Redesigning a nanobody against the PH domain of zebrafish PLEKHJ1

Target, the PH domain of pleckstrin homology domain-containing family J member 1 from Danio rerio (possibly one domain of a longer protein): PTQRAAELGMRGPKKGDVVKKRFVKLIVNFLFYFRTDEDEPIGALLLEQCRVEREDLQVFSIVFLDEAERKYLFECDSQEQCAEWIDAIIKASY
Binder, the starting nanobody (VHH): QVQLQESGGGLVQPGGSLRLSCAASGTILSDSVMGWYRQAPGKERELVASINSYGKEAYAESVEGRFTISRDNVKNTLYLQMNSLKPEDTAMYYCRDVYEDSWGQGTQVTVSS

In silico complex, binder last:
């Protein structure tokens, strides 16, 4: 069952990545992301060995504690949405 | 490389107003999330105001209704209009380009009778 879903701006960790709108779903401890209006996910993030950080009132990041410290940025539509996503991801990553 | 330069700080009486500016080069402000932060002596740096890439503004509760963030995309400049200033607004104010993780050097705002 989906715990939370919304369209967010998302930027991956690689050099040259840019912010793109993605439909993002939190399911258990996975964060799936999709191209807008598509049923097939682009990918998924397993929320283990990671931390969530608030970057701005409307932006959070997920930093994976792997060799590259991969960092994904998520832009929300409001600070309330940002806070809700941060809380949900923290709870899901336990 | 991204450079951010704040200006417009100064000494003002309680109830007064100031407008801070943050001139940017090496980045396009409308493609990023821009924020104003402040740090008072002995306190941690805190978020004050934000404008995201869609133009949506957000404010800390302590300043909502008194401060207004805006940007001028032609001048590539971020602004913070501060009205009804209180002594607790005294701090060094910084602008930040969130996607570039770049900070300005800060501008001091002092609210004192």
């Amino acid at each position: 069952p989906t715990q939370r879903a919304a369209e967010l701006g998302m930027r991956g960790p690689k050099k040259g990545d840019v912010v793109k709108k993605r439909f993002v779903k939190l399911i258990v401890n996975f964060l799936f992301y999709f191209r807008t209006d598509e049923d097939e996910p682009i990918g998924a993030l397993l929320l283990e060995q990671c931390r969530v950080e608030r970057e701005d009132l409307q932006v959070f990041s997920i930093v994976f504690l792997d060799e590259a410290e991969r960092k994904y940025l998520f832009e929300c539509d409001s600070q309330e949405q940002c806070a809700e996503w941060i809380d949900a991801i923290i709870k899901a990553s336990y | 490389q991204v450079q951010l330069q704040e200006s417009g700080g100064g000494l003002v009486q309680p109830g007064g107003s100031l407008r801070l500016s943050c001139a940017a080069s090496g980045t396009i402000l409308s493609d990023s999330v821009m924020g104003w932060y402040r740090q008072a002596p002995g306190k941690e740096r805190e978020l004050v105001a934000s404008i995201n890439s869609y133009g949506k503004e957000a404010y800390a509760e302590s300043v909502e209704g008194r401060f207004t963030i805006s940007r001028d995309n032609v001048k590539n400049t971020l602004y913070l209009q501060m009205n009804s200033l209180k002594p607790e607004d005294t701090a060094m104010y910084y602008c930040r380009d969130v996607y570039e993780d770049s900070w300005g050097q800060g501008t001091q705002v002092t609210v004192s009778s």

Every structure and every binding outcome described here is computed, not measured. Residues are numbered sequentially along each chain as shown.

The nanobody sits on a strand-rich face of the target with a distinctly acidic character. Glu55, Asp56 and Glu75 lie on strands, alongside the nonpolar Val59 and Leu73 and the basic Arg11 and Lys21. Loops supply Val19, Leu57, Gln58 and Cys76, and a helix offers Gln79. In the starting binder, CDR2 does much of the work: Ser50 and Asn52 hydrogen-bond to Gln58, Ser53 hydrogen-bonds to Glu75, and Tyr54 lies against Lys21 and Glu75. From CDR3, Arg96 forms a salt bridge with Glu55, Val98 rests on Asp56 and Val59, and Tyr99 reaches Val19, Leu73 and Glu75. Val33 of CDR1 fills in against Asp56, Val59 and Glu75.

1. The first candidate is S53T + V98Y, one mutation in CDR2 and one in CDR3. In the starting binder, Ser53 hydrogen-bonds to the target's Glu75 through both its backbone and its side chain, while Val98 makes nonpolar contact with Asp56 and Val59. As for S53T + V98Y, the binder is predicted to end up binding far worse, so the start remains the best design so far. The model does not settle on a reliable placement for this variant, so the new contacts cannot be read. Nor can the blame be divided between the two mutations.

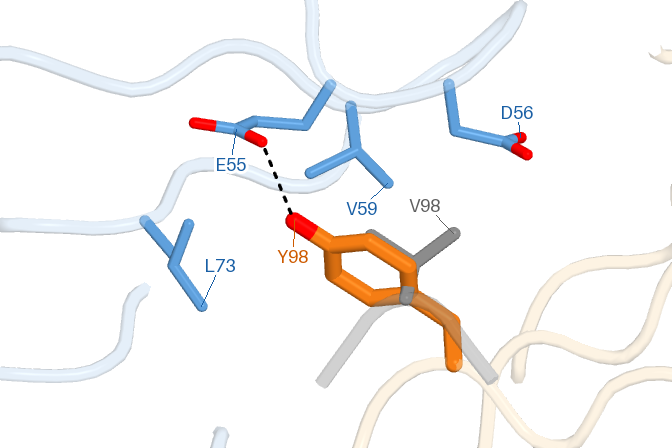
Close-up of V98Y, with the old side chain gray, the new one orange and the target's Glu55, Asp56, Val59 and Leu73 in blue. In every panel, a dashed line is a polar contact in that particular model; the text goes by what most predictions agree on, which may be fewer bonds.

2. The second candidate is K56F, in CDR2. Lys56 of the binder hydrogen-bonds to the target's Gln58 through its backbone, an interaction that does not depend directly on the side chain. Predicted affinity for the target after K56F is reduced, and the mutation is not kept. Phe56 preserves the backbone hydrogen bond, but the binder's Ser50 loses its contact with the target's Leu57. That loss may account for part of the drop; the contacts show no fuller explanation.

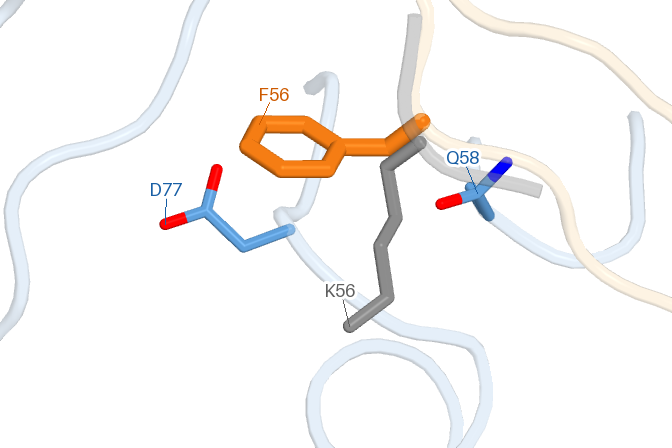
Close-up of K56F, with the target's Gln58 and Asp77.

3. Next comes D31K, in CDR1. Asp31 of the binder has no steady contact with the target. Here is what D31K is predicted to do to this binder: it raises affinity, and the variant becomes the best design so far. Lys31 makes no steady contact either, so nothing at the interface explains the gain directly. A plausible inference is longer-range electrostatics, since the mutation replaces a negative charge with a positive one opposite a target face rich in Glu and Asp.

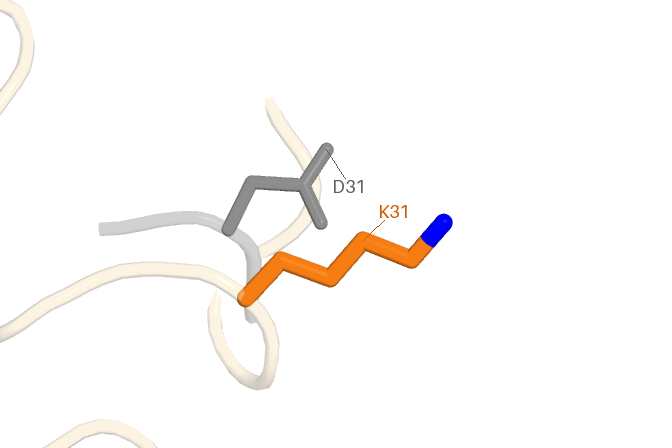
Close-up of D31K, where no target residue is close enough to be drawn.

4. Position 56 is mutated again, this time as K56H on the Lys31 background. Lys56 still offers its backbone hydrogen bond to the target's Gln58. In the K56H variant, the binder's modelled hold on the target is about unchanged, and Lys56 stays in the best design so far. His56 keeps the bond to Gln58 and adds hydrogen bonds to Asp77, through both that residue's backbone and its side chain. Meanwhile, the binder's Tyr59 loses its backbone hydrogen bond to Gln79. The gain and the loss may roughly cancel.

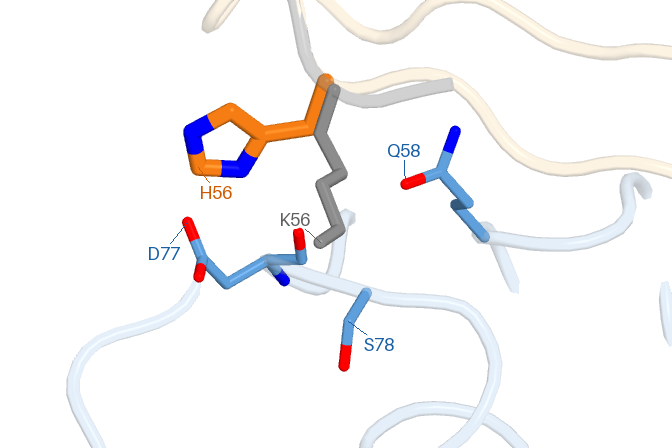
Close-up of K56H, with the target's Gln58, Asp77 and Ser78.

5. This candidate combines three mutations, Y54W + Y59N + V98Y. In the best design so far, Tyr54 hydrogen-bonds to and lies against the target's Lys21, Tyr59 hydrogen-bonds to Gln79 through its backbone, and Val98 touches Asp56 and Val59. With Y54W + Y59N + V98Y together, binding is predicted to improve, and all three are carried forward. Trp54 now spreads over Gly9, Val19, Lys20 and Lys21. Asn59 keeps the backbone bond to Gln79, and Tyr98 hydrogen-bonds to Glu55 while resting against Glu55 and Leu73. Some older contacts go, including the one between the binder's Tyr37 and the backbone of Glu55. The larger aromatic surface of Trp54 probably helps, but the three contributions cannot be separated.

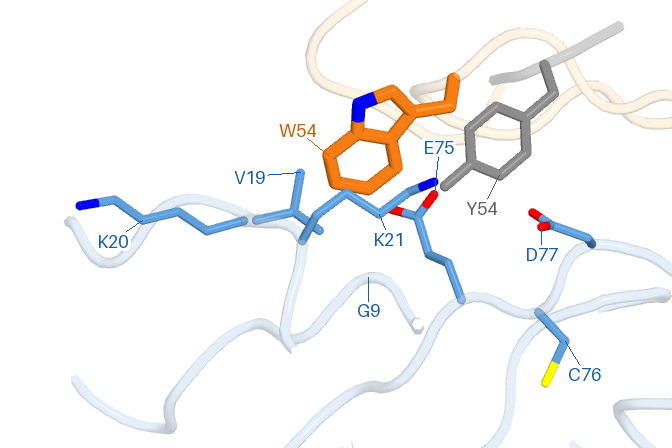
Close-up of Y54W, with the target's Gly9, Val19, Lys20, Lys21, Glu75, Cys76 and Asp77.

6. The pair W54Y + Y98W returns position 54 to its original residue and puts the larger aromatic at 98. Trp54 covers the target's Gly9, Val19, Lys20 and Lys21; Tyr98 hydrogen-bonds to Glu55 and also contacts Leu73. As for W54Y + Y98W, the binder is expected to end up binding far worse, and the best design so far stands. No trustworthy pose emerges from which to read new contacts. Tyr has less aromatic surface than Trp to cover the patch around Lys20 and Lys21, which may contribute, though Y98W could be equally responsible.

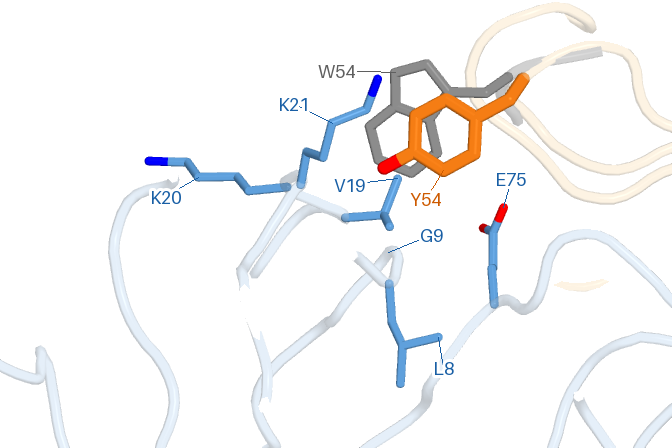
Close-up of W54Y, with the target's Leu8, Gly9, Val19, Lys20, Lys21 and Glu75.

7. Now K56L, a single mutation in CDR2. Lys56 hydrogen-bonds to the target's Gln58 through its backbone and, in the best design so far, also lies against Asp77. Predicted affinity for the target after K56L is sharply reduced, and Lys56 is retained. The variant's placement is too uncertain to show what Leu56 touches. Losing the positive charge beside Asp77 looks like a tempting explanation, but it is not sufficient by itself: His, which is largely uncharged at neutral pH, was tolerated here on an earlier background.

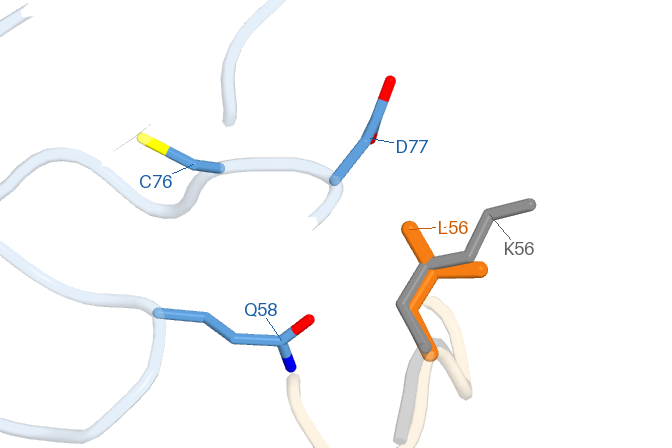
Close-up of K56L, with the target's Gln58, Cys76 and Asp77.

8. The candidate N59L + Y98N changes CDR2 and CDR3 together. Asn59 supplies a backbone hydrogen bond to the target's Gln79, while Tyr98 hydrogen-bonds to Glu55 and rests against Glu55 and Leu73. Here is what N59L + Y98N is predicted to do to this binder: it lowers affinity by a wide margin, so neither mutation is kept. Leu59 still makes the backbone bond. Asn98 reaches the backbone of Glu55 but no longer covers Glu55 or Leu73, and Val33 regains contact with Asp56. The smaller, nonaromatic Asn98 probably costs useful packing, although N59L may also play a part.

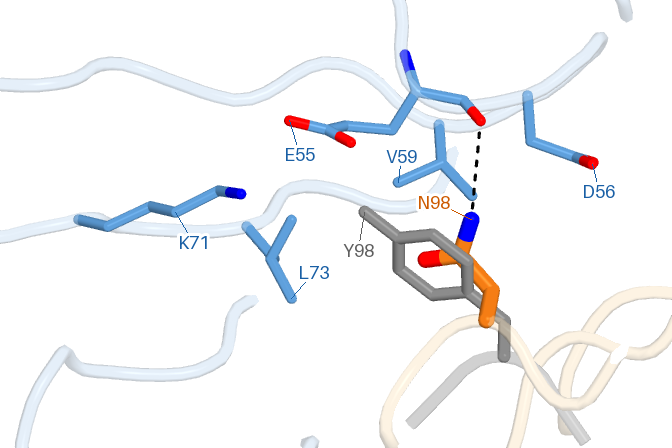
Close-up of Y98N, with the target's Glu55, Asp56, Val59, Lys71 and Leu73.

9. S50H replaces a small polar residue in CDR2 with a larger one. Ser50 hydrogen-bonds to the target's Asp56. In the S50H variant, the binder's hold on the target is predicted to be far weaker, and Ser50 stays. The model gives no dependable position for His50, so its contacts are unknown. His can form hydrogen bonds too, so lost polarity is an unlikely cause; its greater bulk in a spot occupied by Ser is the more plausible one.

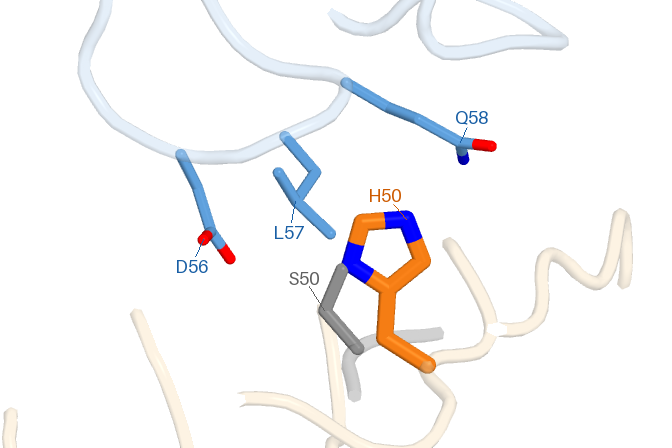
Close-up of S50H, with the target's Asp56, Leu57 and Gln58.

10. V33M + Y98R pairs a CDR1 mutation with one in CDR3. Val33 contacts the target's Val59 and Glu75, and Tyr98 engages Glu55 and Leu73. For V33M + Y98R, binding is predicted to worsen greatly, and the best design so far is unchanged. The interface is not resolved well enough to say where Met33 or Arg98 goes. A positive charge near Glu55 and Asp56 should be compatible on electrostatic grounds, so the longer, more flexible Met may be the greater liability, but this pair cannot settle the matter.

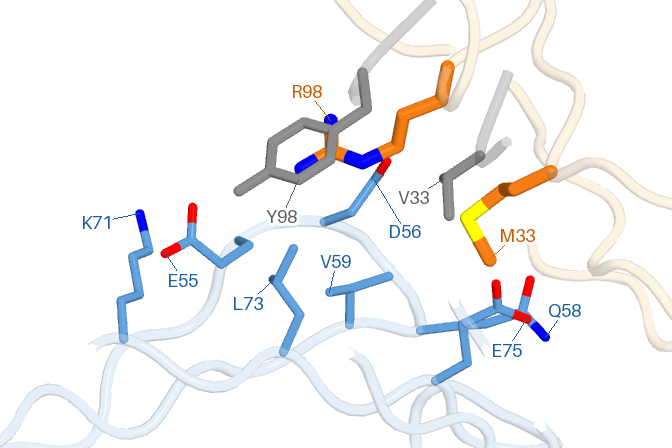
Close-up of V33M + Y98R, with target residues including Glu55, Asp56, Val59, Leu73 and Glu75.

11. K56F is tried again, now on a background with Trp54, Asn59 and Tyr98. Lys56 makes its backbone hydrogen bond to the target's Gln58 and lies against Asp77. As for K56F, the binder is predicted to end up binding about as well as before, and the best design so far keeps Lys56. Phe56 retains both contacts, which fits the level result. The contact between Ser50 and Leu57 that K56F cost the original binder is already absent from this background, so it is no longer there to lose.

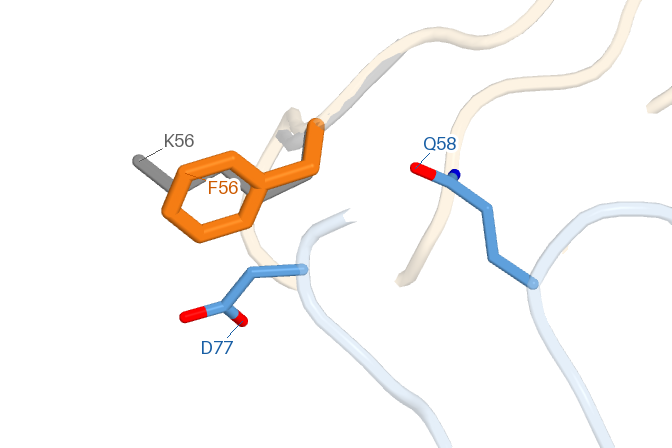
Close-up of K56F on the later background, with the target's Gln58 and Asp77.

12. N52R places a long, positively charged side chain in CDR2. Asn52 hydrogen-bonds to the backbone of the target's Cys76. Predicted affinity for the target after N52R is greatly reduced, so Asn52 remains. The computed complex is too uncertain to reveal any contacts for Arg52. Glu75 and Asp77 are nearby, so a positive charge is not an obvious problem; the much greater size of Arg is the likelier one.

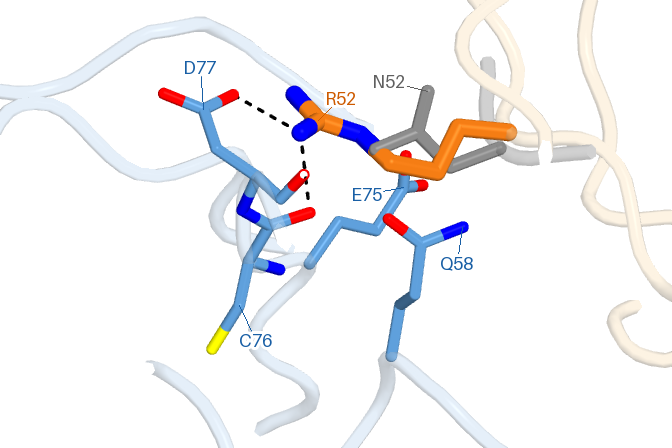
Close-up of N52R, with the target's Gln58, Glu75, Cys76 and Asp77.

13. V33I + Y98R brings Arg98 back with a different partner. Val33 contacts the target's Val59 and Glu75, and Tyr98 engages Glu55 and Leu73. Here is what V33I + Y98R is predicted to do to this binder: it lowers affinity severely, and neither mutation is carried forward. Yet the modelled contacts look respectable. Ile33 keeps those of Val33, and Arg98 forms salt bridges with Glu55 and Asp56 plus a hydrogen bond to the backbone of Glu55. The contacts therefore do not explain the loss.

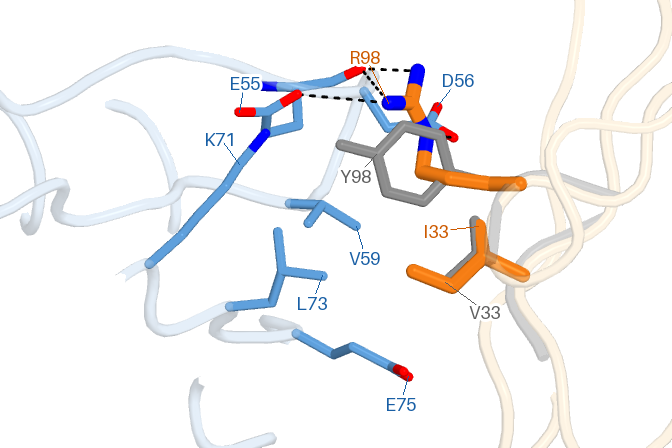
Close-up of V33I + Y98R, with target residues including Glu55, Asp56, Val59, Leu73 and Glu75.

14. Two neighboring CDR3 tyrosines change in Y98H + Y99F. Tyr98 hydrogen-bonds to the target's Glu55 and touches Leu73. Tyr99 lies among Arg11, Val19, Leu73 and Glu75, and hydrogen-bonds to Glu75. In the Y98H + Y99F variant, the binder's hold on the target is expected to be far weaker, and both tyrosines stay. The new side chains cannot be placed with confidence. Phe lacks the hydroxyl group of Tyr, so losing the hydrogen bond to Glu75 is a reasonable suspect, with Y98H a possible accomplice.

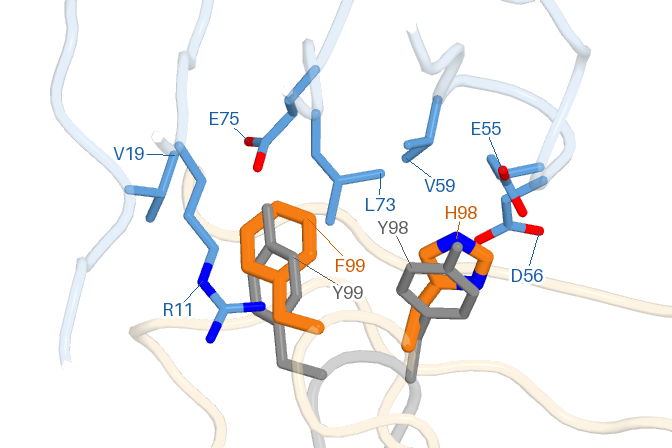
Close-up of Y98H + Y99F, with target residues including Arg11, Val19, Glu55, Leu73 and Glu75.

15. S50I + W54Y alters two CDR2 positions. Ser50 hydrogen-bonds to the target's Asp56, and Trp54 covers Gly9, Val19, Lys20 and Lys21. With S50I + W54Y, binding is predicted to worsen by a large margin, leaving the best design so far in place. The new contacts remain unknown because the model commits to no clear pose. Ile is bulkier than Ser and cannot replace its side-chain hydrogen bond to Asp56, which probably hurts, while W54Y may add to the damage.

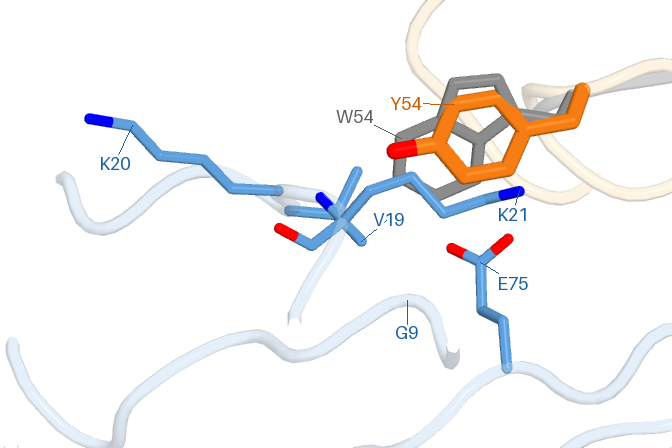
Close-up of W54Y, with the variant laid onto the earlier design's pose and the target's Gly9, Val19, Lys20, Lys21 and Glu75 drawn.

16. I28D introduces a negative charge in CDR1. Ile28 has no steady contact with the target. As for I28D, the binder is predicted to end up binding about as well as before, and the best design so far keeps Ile28. Asp28 also makes no steady contact, which suggests that this position is simply too remote to matter much.

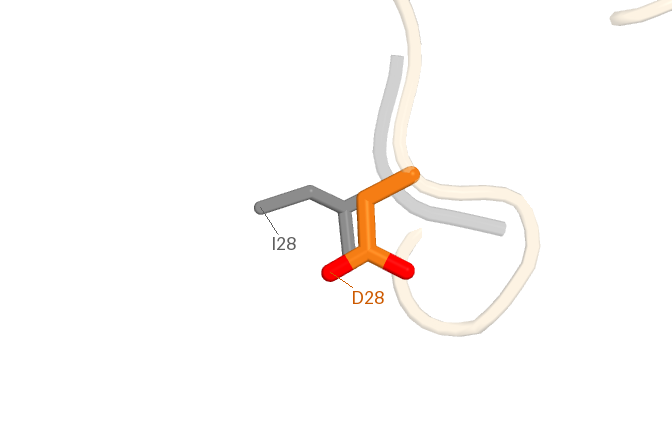
Close-up of I28D, where no target residue is close enough to be drawn.

17. Three loops change at once in V33P + N52D + Y99L. Val33 contacts the target's Val59 and Glu75, Asn52 hydrogen-bonds to the backbone of Cys76, and Tyr99 both packs around Leu73 and hydrogen-bonds to Glu75. Predicted affinity for the target after V33P + N52D + Y99L is drastically reduced, and none of the three is kept. The variant has no reliably modelled interface to inspect. Leu99 cannot make the side-chain hydrogen bond that Tyr99 offers Glu75, a likely contributor, but the other two mutations prevent a firm assignment.

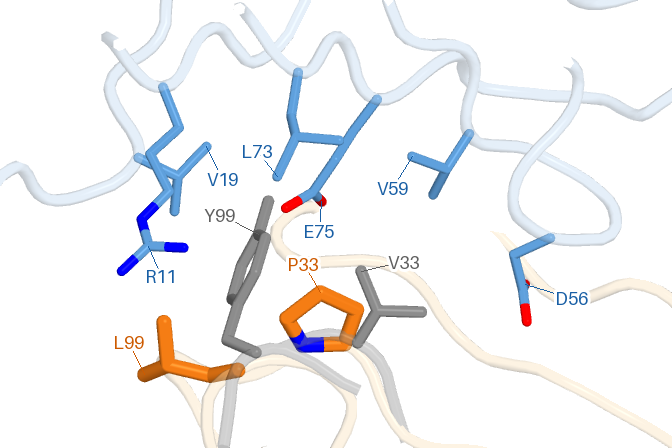
Close-up of V33P + Y99L, with the variant laid onto the earlier design's pose and target residues including Arg11, Val19, Val59, Leu73 and Glu75 drawn.

18. S53T + Y98R joins a mild change in CDR2 to a charged residue in CDR3. Ser53 hydrogen-bonds to the target's Glu75 through backbone and side chain, and Tyr98 engages Glu55 and Leu73. Here is what S53T + Y98R is predicted to do to this binder: it raises affinity, and the variant becomes the best design so far. Thr53 keeps both bonds to Glu75 and adds contact with Val19. Arg98 forms salt bridges with Glu55 and Asp56, and Asn52 gains a hydrogen bond to Asp77. Opposite charges probably favor Arg98, but the same contacts accompanied a loss with V33I, so the credit belongs to the combination.

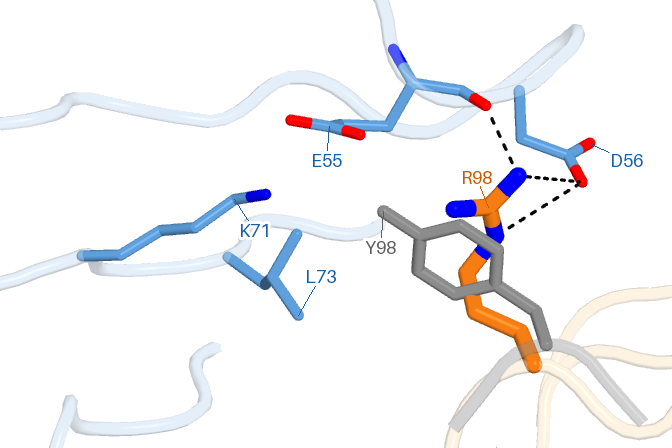
Close-up of Y98R, with the target's Glu55, Asp56, Lys71 and Leu73.

19. The last candidate is S50Y, placing a large aromatic in CDR2. Ser50 hydrogen-bonds to the target's Asp56. In the S50Y variant, the binder's hold on the target is predicted to be far weaker, and Ser50 stays. No credible set of contacts can be read for Tyr50. Tyr retains a hydroxyl group, so size again seems the likelier problem, in line with S50H.

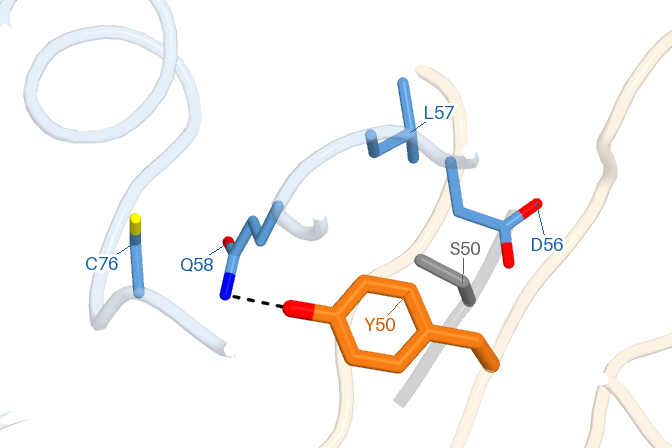
Close-up of S50Y, with the target's Asp56, Leu57, Gln58 and Cys76.

The overall best is therefore the S53T + Y98R candidate, which also carries D31K, Y54W and Y59N. It is predicted to bind far better than the starting nanobody, and its modelled interface is confident. Final binder: QVQLQESGGGLVQPGGSLRLSCAASGTILSKSVMGWYRQAPGKERELVASINTWGKEANAESVEGRFTISRDNVKNTLYLQMNSLKPEDTAMYYCRDRYEDSWGQGTQVTVSS

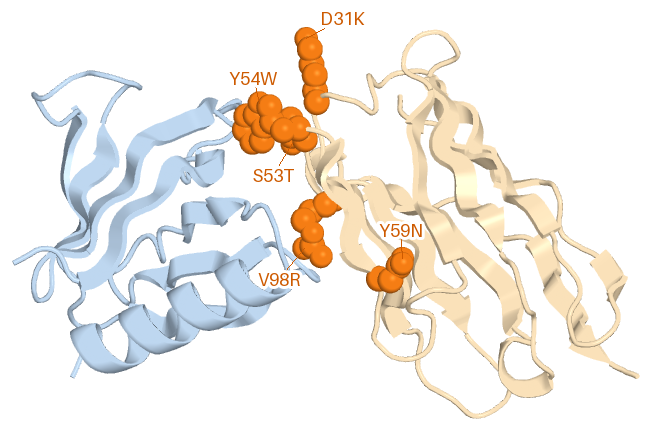
The whole final complex, with the target pale blue, the binder pale orange and the side chains that differ from the start shown as orange spheres.

Taken together, the predictions favor a binder that answers this target's acidic face with well-placed polar and positive groups, and covers its nonpolar and lysine-lined patches with aromatic ones. At position 98, Arg suits Glu55 and Asp56, though its success appears only alongside Thr53 and with Val33 intact; Tyr also served well in an earlier background. Position 99 seems to want Tyr, which combines packing near Leu73 with a hydrogen bond to Glu75, although Phe and Leu were tested only with other mutations. Position 54 favors the broad surface of Trp over Gly9, Val19, Lys20 and Lys21, again judged from combinations.

The clearest restriction is at position 50, where a small Ser beside Asp56 is favored: His and Tyr each fail alone, and Ile fails in company. Asn52 is also best left alone, since Arg is strongly disfavored and Asp appears only in a failed triple. A small hydroxyl residue, Ser or Thr, suits position 53 next to Glu75. Val33 is the prudent choice at its position, because every candidate that replaces it does badly, though never as a single change.

Other positions are more forgiving. Position 59 bonds to Gln79 through its backbone, so its side chain may matter less. Position 56 accepts His or Phe on some backgrounds but not Leu, a pattern the contacts do not explain. Away from direct contact, Lys31 is favored over Asp, while position 28 appears nearly neutral. The main things to avoid are bulk at position 50, loss of the Tyr99 hydroxyl, and the assumption that good-looking contacts guarantee a better predicted binder.